The target is a DUF4162 domain-containing protein from Lentibacillus.

Target sequence: MEALREKYQIAKIELSFDGNLRDYQKKVEALSAVTACYTDQSRLHVTVEDMAEARRHILAAASAEEWPLTSFSINRASLEDMFMKAVNS

Starting nanobody, numbered sequentially along the chain: QVQLVESGGGVVQTGDSLMLSCTVSGHSVSTVNNGWFRQTPRKQREFVAAILAVGNVEIYGNSVKGRFTVSRDNAKNMVYLRMNSLKPEDTAVYFCAVRNPSGRNSSDEESYIYWGQGTQVTVSS

Predicted complex (target, then binder):
């Protein structure tokens, strides 16, 4: 499990917003630092390859465009995410 | 007085690359948020790309992400749009713009206050 996590490490950010989550999904997907983005349980799940760059870009965009961001969490990829990446590589 | 002058447009073939330039005067490109939009005769002006002052954050429209790259050169006070893998659907007049300081949505043309005259890009089949 550690070896698989290291080989296919996917950094994941979770965002919550006060407002229409779908509109902010489009804005987040537009960022160059974002690989993929989807909505689950009223949270936006953001897959990135470079966590430091993505965090900086998301926060800069949120500030510049005054997004109603209510939470920002950084998580390691789930086991399901790592399994799907390994199967598709 | 802010002025923007686009250049680099032309006629190219499907699959080609082209680089547009925008010369900005009246402001430093490092202190403003710049955007690129495009328009065809029968459609609303479509957002293409933006580059933010803070963090050099690049934002792309869905139809161009992965193919186009926005950048800027602070020493020359220029903004660029490199367009790769061009398609006939990319045929449009391309505009460079500066976002209003009070603007809050880089993809919304109403957020932009200064506009260039545009440069025509035509992509043949």
């Amino acid at each position: 499990m550690e070896a698989l996590r290291e080989k296919y490490q996917i950094a994941k950010i979770e965002l919550s917003f006060d407002g229409n989550l779908r509109d902010y999904q489009k804005k987040v997907e537009a960022l160059s630092a974002v690989t993929a983005c989807y909505t689950d349980q009223s949270r936006l799940h953001v897959t990135v390859e470079d966590m430091a760059e993505a965090r900086r870009h998301i926060l800069a965009a949120a500030s510049a465009e005054e997004w109603p961001l209510t939470s920002f969490s950084i998580n390691r990829a789930s086991l399901e995410d790592m399994f799907m990446k390994a199967v598709n590589s | 007085q802010v002025q923007l002058v686009e250049s680099g447009g032309g006629v190219v073939q499907t699959g080609d690359s082209l680089m547009l330039s925008c010369t900005v005067s009246g402001h430093s490109v490092s202190t403003v948020n710049n955007g690129w939009f495009r328009q065809t005769p029968r459609k609303q002006r479509e957002f293409v790309a933006a580059i933010l002052a803070v963090g050099n954050v690049e934002i792309y429209g869905n139809s161009v992400k992965g193919r186009f790259t926005v950048s800027r050169d602070n020493a020359k006070n220029m903004v660029y749009l490199r367009m790769n893998s061009l398609k006939p659907e990319d045929t449009a007049v391309y505009f460079c713009a500066v976002r209003n300081p009070s603007g809050r949505n880089s993809s919304d043309e109403e957020s932009y206050i200064y506009w260039g005259q545009g440069t025509q890009v035509t992509v043949s089949s």

All structures and binding effects here were predicted by computer rather than measured.

The first trial made V54->A in the binder's CDR2, where valine only grazed the target's A60. Predicted binding was essentially unchanged, and the starting design remained the parent, the best design so far. Alanine grazed A60 too, suggesting that valine's extra methyl groups contributed little at this stage.

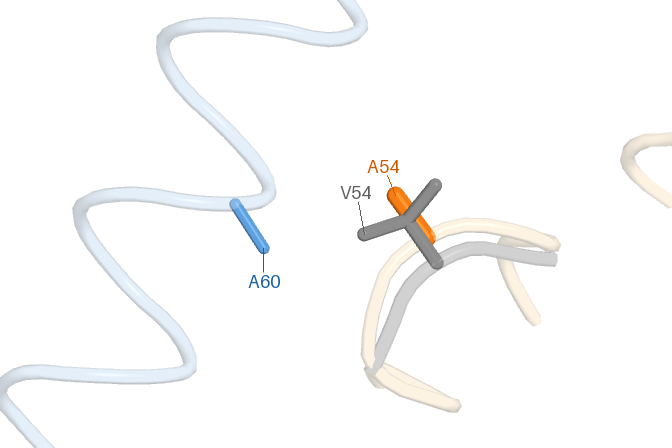
V54->A beside target A60, with the old side chain gray, the new one orange and the target blue. Here and below, any dashes link polar atoms that lie close in one sampled model; the text counts only contacts that most of the models share.

Trial 2 combined R99->Y and N105->G in CDR3. R99 had formed a salt bridge with target E65 and a hydrogen bond to the backbone of A64, while N105 hydrogen-bonded to target K27. Predicted affinity fell, and the pair was dropped. The variant could not be placed reliably on the target. Losing those polar side chains is a plausible cause, though either mutation could have been responsible.

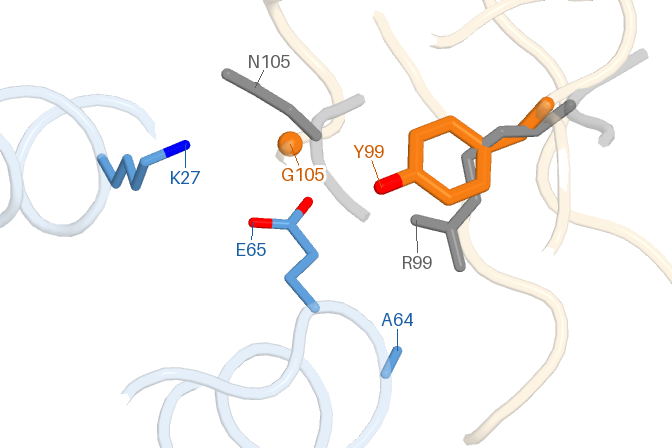
R99->Y and N105->G with target K27, A64 and E65.

Next came V57->I and R104->N. The binder's V57, in CDR2, had packed against the target's helical H57, and R104, in CDR3, lay against target E66 and formed a salt bridge with it. Predicted binding was reduced, so the parent stayed. No dependable pose emerged, but isoleucine may have crowded the histidine, and neutral asparagine could not have kept the charge pairing.

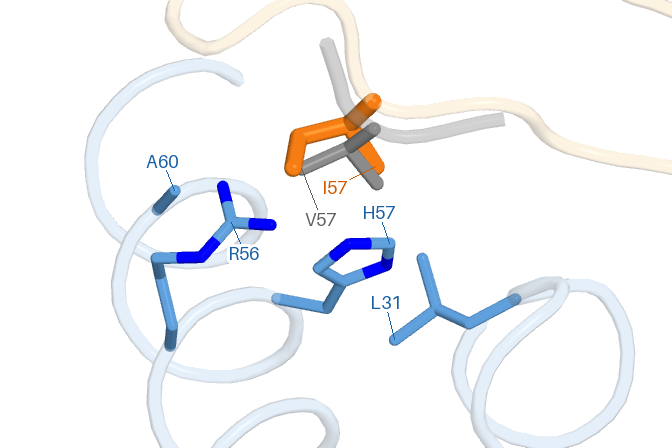
V57->I among target L31, R56, H57 and A60.

Trial 4 made L52->V and V54->I in CDR2, where L52 rested on target A61 and V54 brushed A60. Predicted affinity fell, and neither was kept. The binding geometry was uncertain. Both mutations preserved hydrophobic character, so side-chain length and shape may have mattered against this helix.

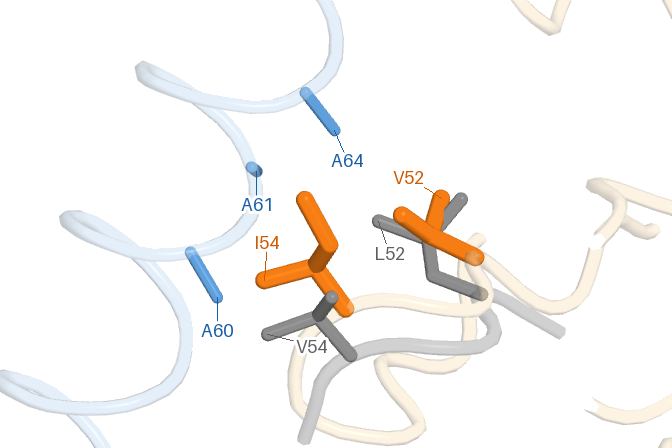
L52->V and V54->I facing target A60, A61 and A64.

Trial 5 changed a single CDR2 residue, G55->A, where glycine had made only glancing contact with target H57. Predicted affinity rose, and this became the parent. A55 lightly touched target R56, H57 and A60, and its neighbor V54 now packed against A60. The added methyl group may have filled a little space or steadied the loop, since alanine allows fewer backbone shapes than glycine.

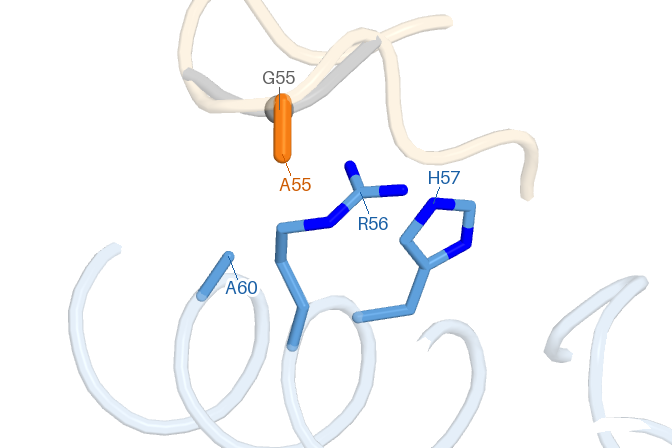
G55->A beside target R56, H57 and A60.

In trial 6, V57->D and R104->W replaced residues that packed against target H57 and E66, respectively. Predicted binding was greatly reduced, and both were discarded. With no trustworthy pose, the reason is conjecture: aspartate is costly to shield from water at a packing site, and tryptophan put a bulky, uncharged ring where arginine had met an acidic loop.

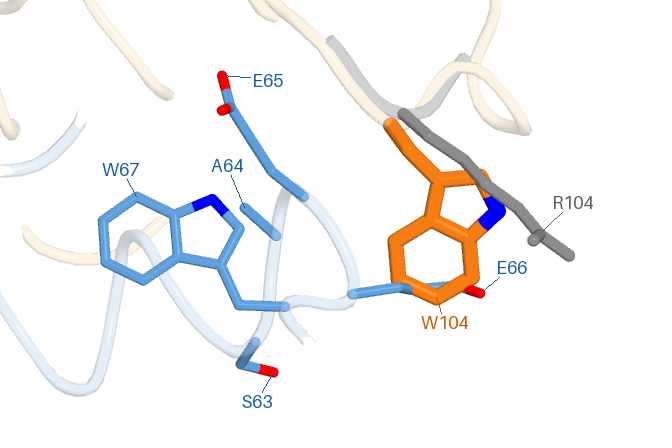
R104->W overlaid on the parent's pose, near target A64, E65 and E66.

Trial 7 paired E58->S in CDR2 with R99->N. E58 had shared a backbone-to-backbone hydrogen bond with target S32, and R99 had engaged target A64 and E65. Predicted affinity fell sharply, leaving the parent in place. The new contacts could not be established. Serine can in principle make the same backbone bond, so the loss of arginine's reach and charge is a suspect, though it was not tested alone.

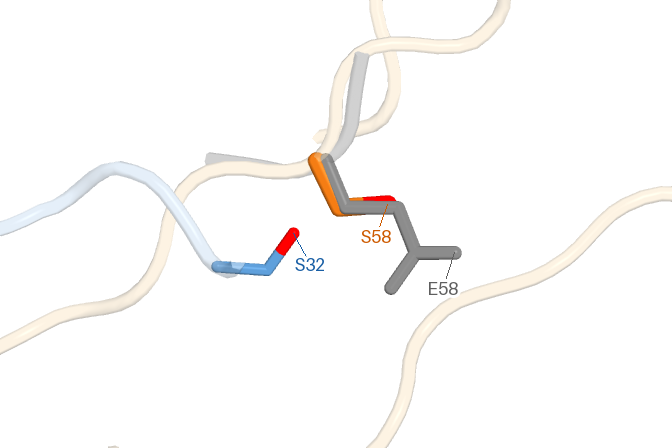
E58->S next to target S32.

Trial 8 introduced adjacent glutamines, V57->Q and E58->Q, at the binder's packing contact with target H57 and its backbone bond to S32. The result was a large fall in predicted affinity, and the variant was set aside without a credible pose. A longer, polar side chain may have been a poor substitute for compact valine, although the two effects were not separated.

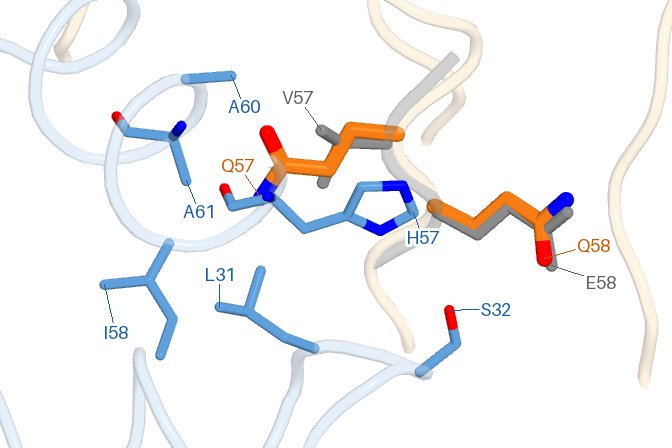
V57->Q and E58->Q overlaid on the parent's pose, with target residues including S32 and H57.

Two tyrosines followed, V57->Y and S106->Y. V57 had sat against target H57, while S106, in CDR3, hydrogen-bonded to target E65 through both backbone and side chain. Predicted binding was much reduced, and the parent was retained. The complex was too uncertain to interpret, but large rings may not have fitted where small residues had approached the target closely.

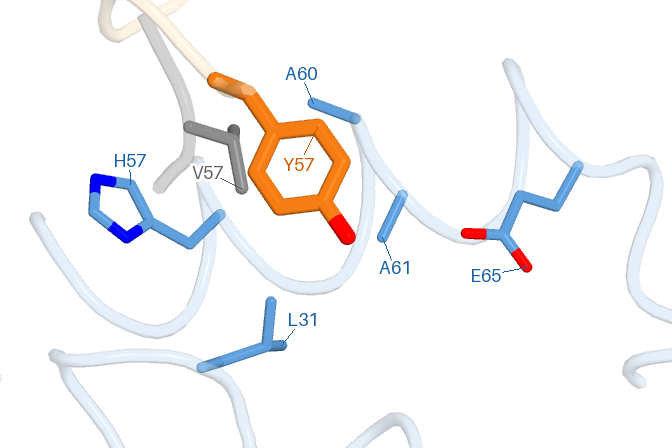
V57->Y among target L31, H57, A60, A61 and E65.

Trial 10 tested A55->T and I59->D in CDR2. A55 had skimmed target R56, H57 and A60, and I59 had packed against target A30 and L31. Predicted affinity fell steeply, so neither went forward. No reliable arrangement was found. Putting a charge against two nonpolar residues was probably costly, and branched threonine may also have crowded the helix.

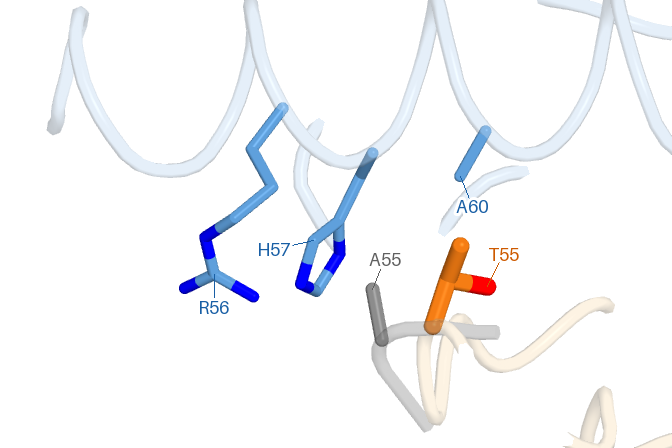
A55->T overlaid on the parent's pose, beside target R56, H57 and A60.

Trial 11 made N100->S and R104->P in CDR3. N100 had no consistent contact with the target, while R104 lay against target E66. Predicted binding improved, and both mutations joined the parent. S100 made no lasting contact either, but P104 packed against target E65 and E66. The binder also gained a hydrogen bond from N105's backbone to E65 and packing of V54 on A64, while losing L52's packing on A61 and R99's bonds to A64 and E65. Proline may have stiffened the loop in a useful shape, though a contribution from S100 cannot be excluded.

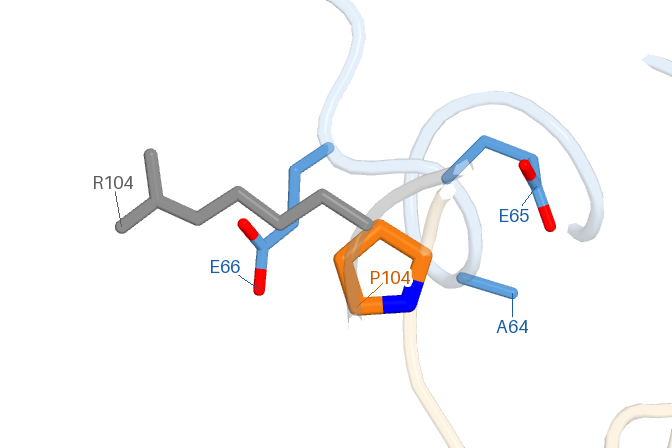
R104->P with target A64, E65 and E66.

Trial 12 made E58->I alone, at the residue whose backbone bonded to that of target S32. Predicted affinity held about level, and the mutation was not adopted. Isoleucine kept the bond and added packing against S32. The useful interaction here seemed to belong to the main chain, with the extra contact bringing no evident benefit.

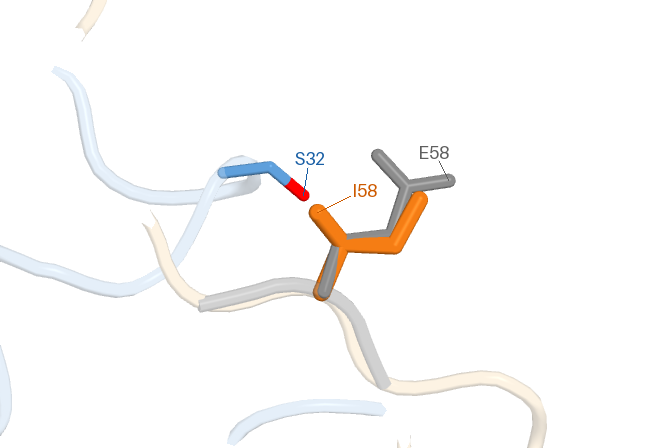
E58->I next to target S32.

In trial 13, L52->E was combined with V54->A. By now L52 only brushed target A64 and E65, whereas V54 packed against A60 and A64. Predicted binding was severely reduced, and the parent stood. The variant had no convincing pose, but glutamate may have been repelled by target E65. Although V54->A had been neutral in the first trial, valine had since gained contacts, so trimming it could now have carried a cost.

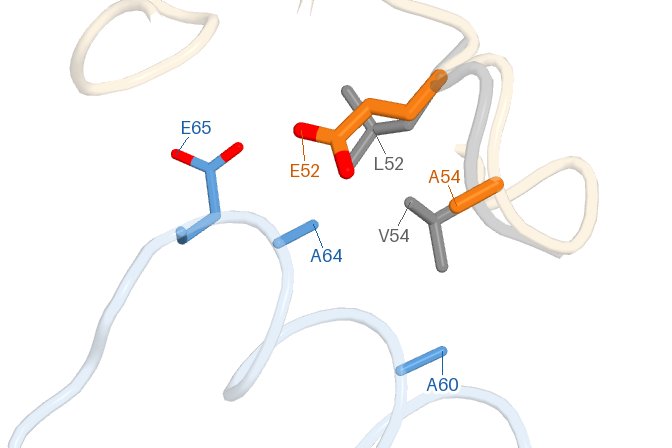
L52->E and V54->A overlaid on the parent's pose, with target A60, A64 and E65.

Trial 14 brought together V29->L in CDR1 and G103->R in CDR3. V29 had no stable target contact, and G103 grazed target A64 and E65. Predicted affinity rose, making this the new parent. Neither new side chain touched the target consistently. However, the binder's R99 regained its bonds to A64 and E65, while V54's packing on A64 and N105's backbone bond to E65 disappeared. An indirect change in loop shape could explain the gain, as could added positive charge near an acidic patch.

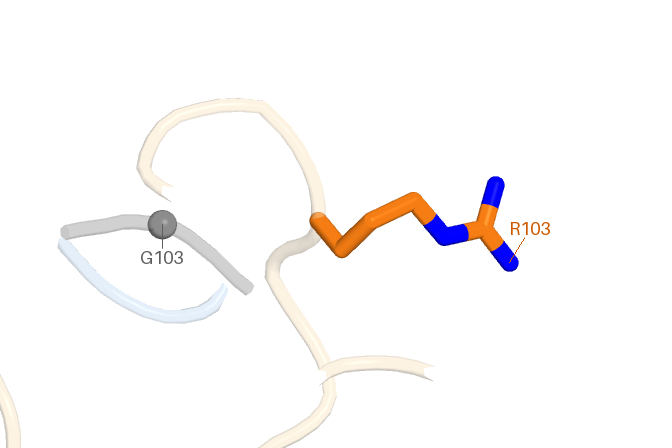
G103->R, with the earlier binder overlaid on the new pose and no target residue close enough to draw.

Trial 15 tried V32->Y in CDR1 with E58->Q. The binder's V32 had no persistent partner on the target, and E58 made its backbone bond to target S32. Predicted binding was reduced, and the pair was left behind. Y32 also lacked a steady contact and Q58 preserved the bond, so the contacts did not explain the decline.

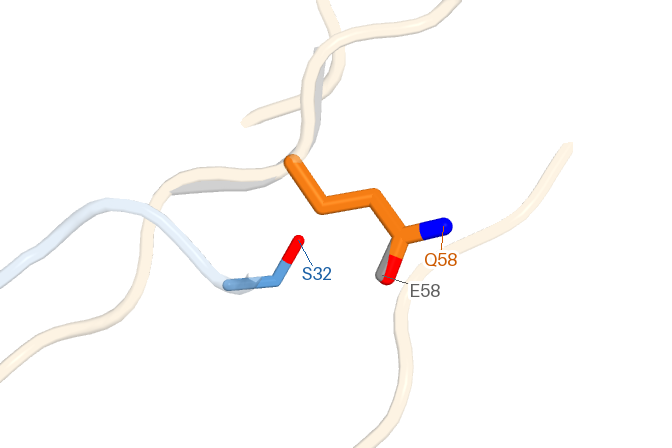
E58->Q next to target S32.

Trial 16 made T31->D in CDR1 and S107->Q in CDR3. T31 had no regular target contact, and S107 lightly touched target K27. Predicted affinity rose, and both were kept. D31 found no steady partner, while Q107 brushed target K27 and A30. Glutamine's longer reach may have helped, but such faint contacts are a thin explanation, and neither mutation was tested alone.

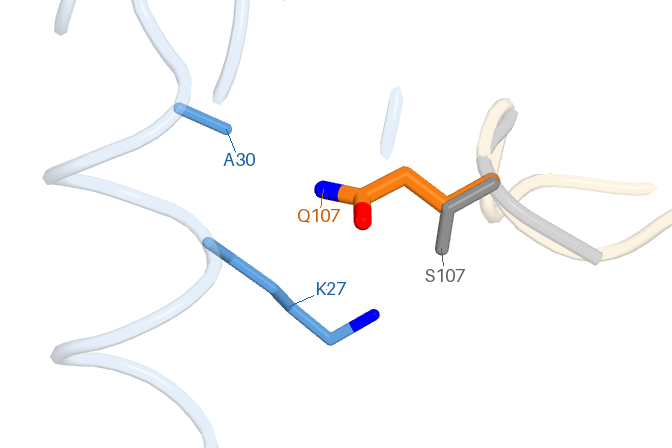
S107->Q beside target K27 and A30.

That design was the best overall, with predicted binding greatly improved over the start. It carried V29->L, T31->D, G55->A, N100->S, G103->R, R104->P and S107->Q.

Final sequence: QVQLVESGGGVVQTGDSLMLSCTVSGHSLSDVNNGWFRQTPRKQREFVAAILAVANVEIYGNSVKGRFTVSRDNAKNMVYLRMNSLKPEDTAVYFCAVRSPSRPNSQDEESYIYWGQGTQVTVSS

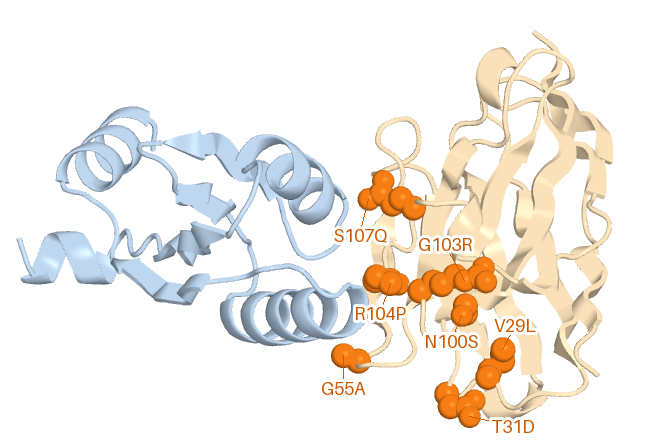
The final complex, with the target pale blue, the binder pale orange and side chains that differ from the start as orange spheres.

The final interface was modelled with moderate confidence, and the predictions favored two main areas of contact. In the first, the binder set modest nonpolar side chains against the target's helices: V54 on A60, V57 on H57, and I59 on A30 and neighboring L31. Alanine at binder position 55 was the only improvement traced to a single mutation. Alongside these, the backbones of binder E58 and Y60 bonded to target S32 and A30, and the framework's K65 bonded to the backbone of target E29, L31 and V34. Position 58 accepted isoleucine as readily as glutamate.

In the second area, CDR3 met the target's acidic E65 and E66. The favored binder had arginine at 99 for the salt bridge, proline at 104 for packing, a small hydrogen-bonding serine at 106, and asparagine at 105 reaching target K27. The predictions disfavored variants with acidic residues at 52, 57 or 59, larger side chains at 57 or 106, or no arginine at 99. Those warnings all came from paired mutations, so they apply most firmly to the combinations tried.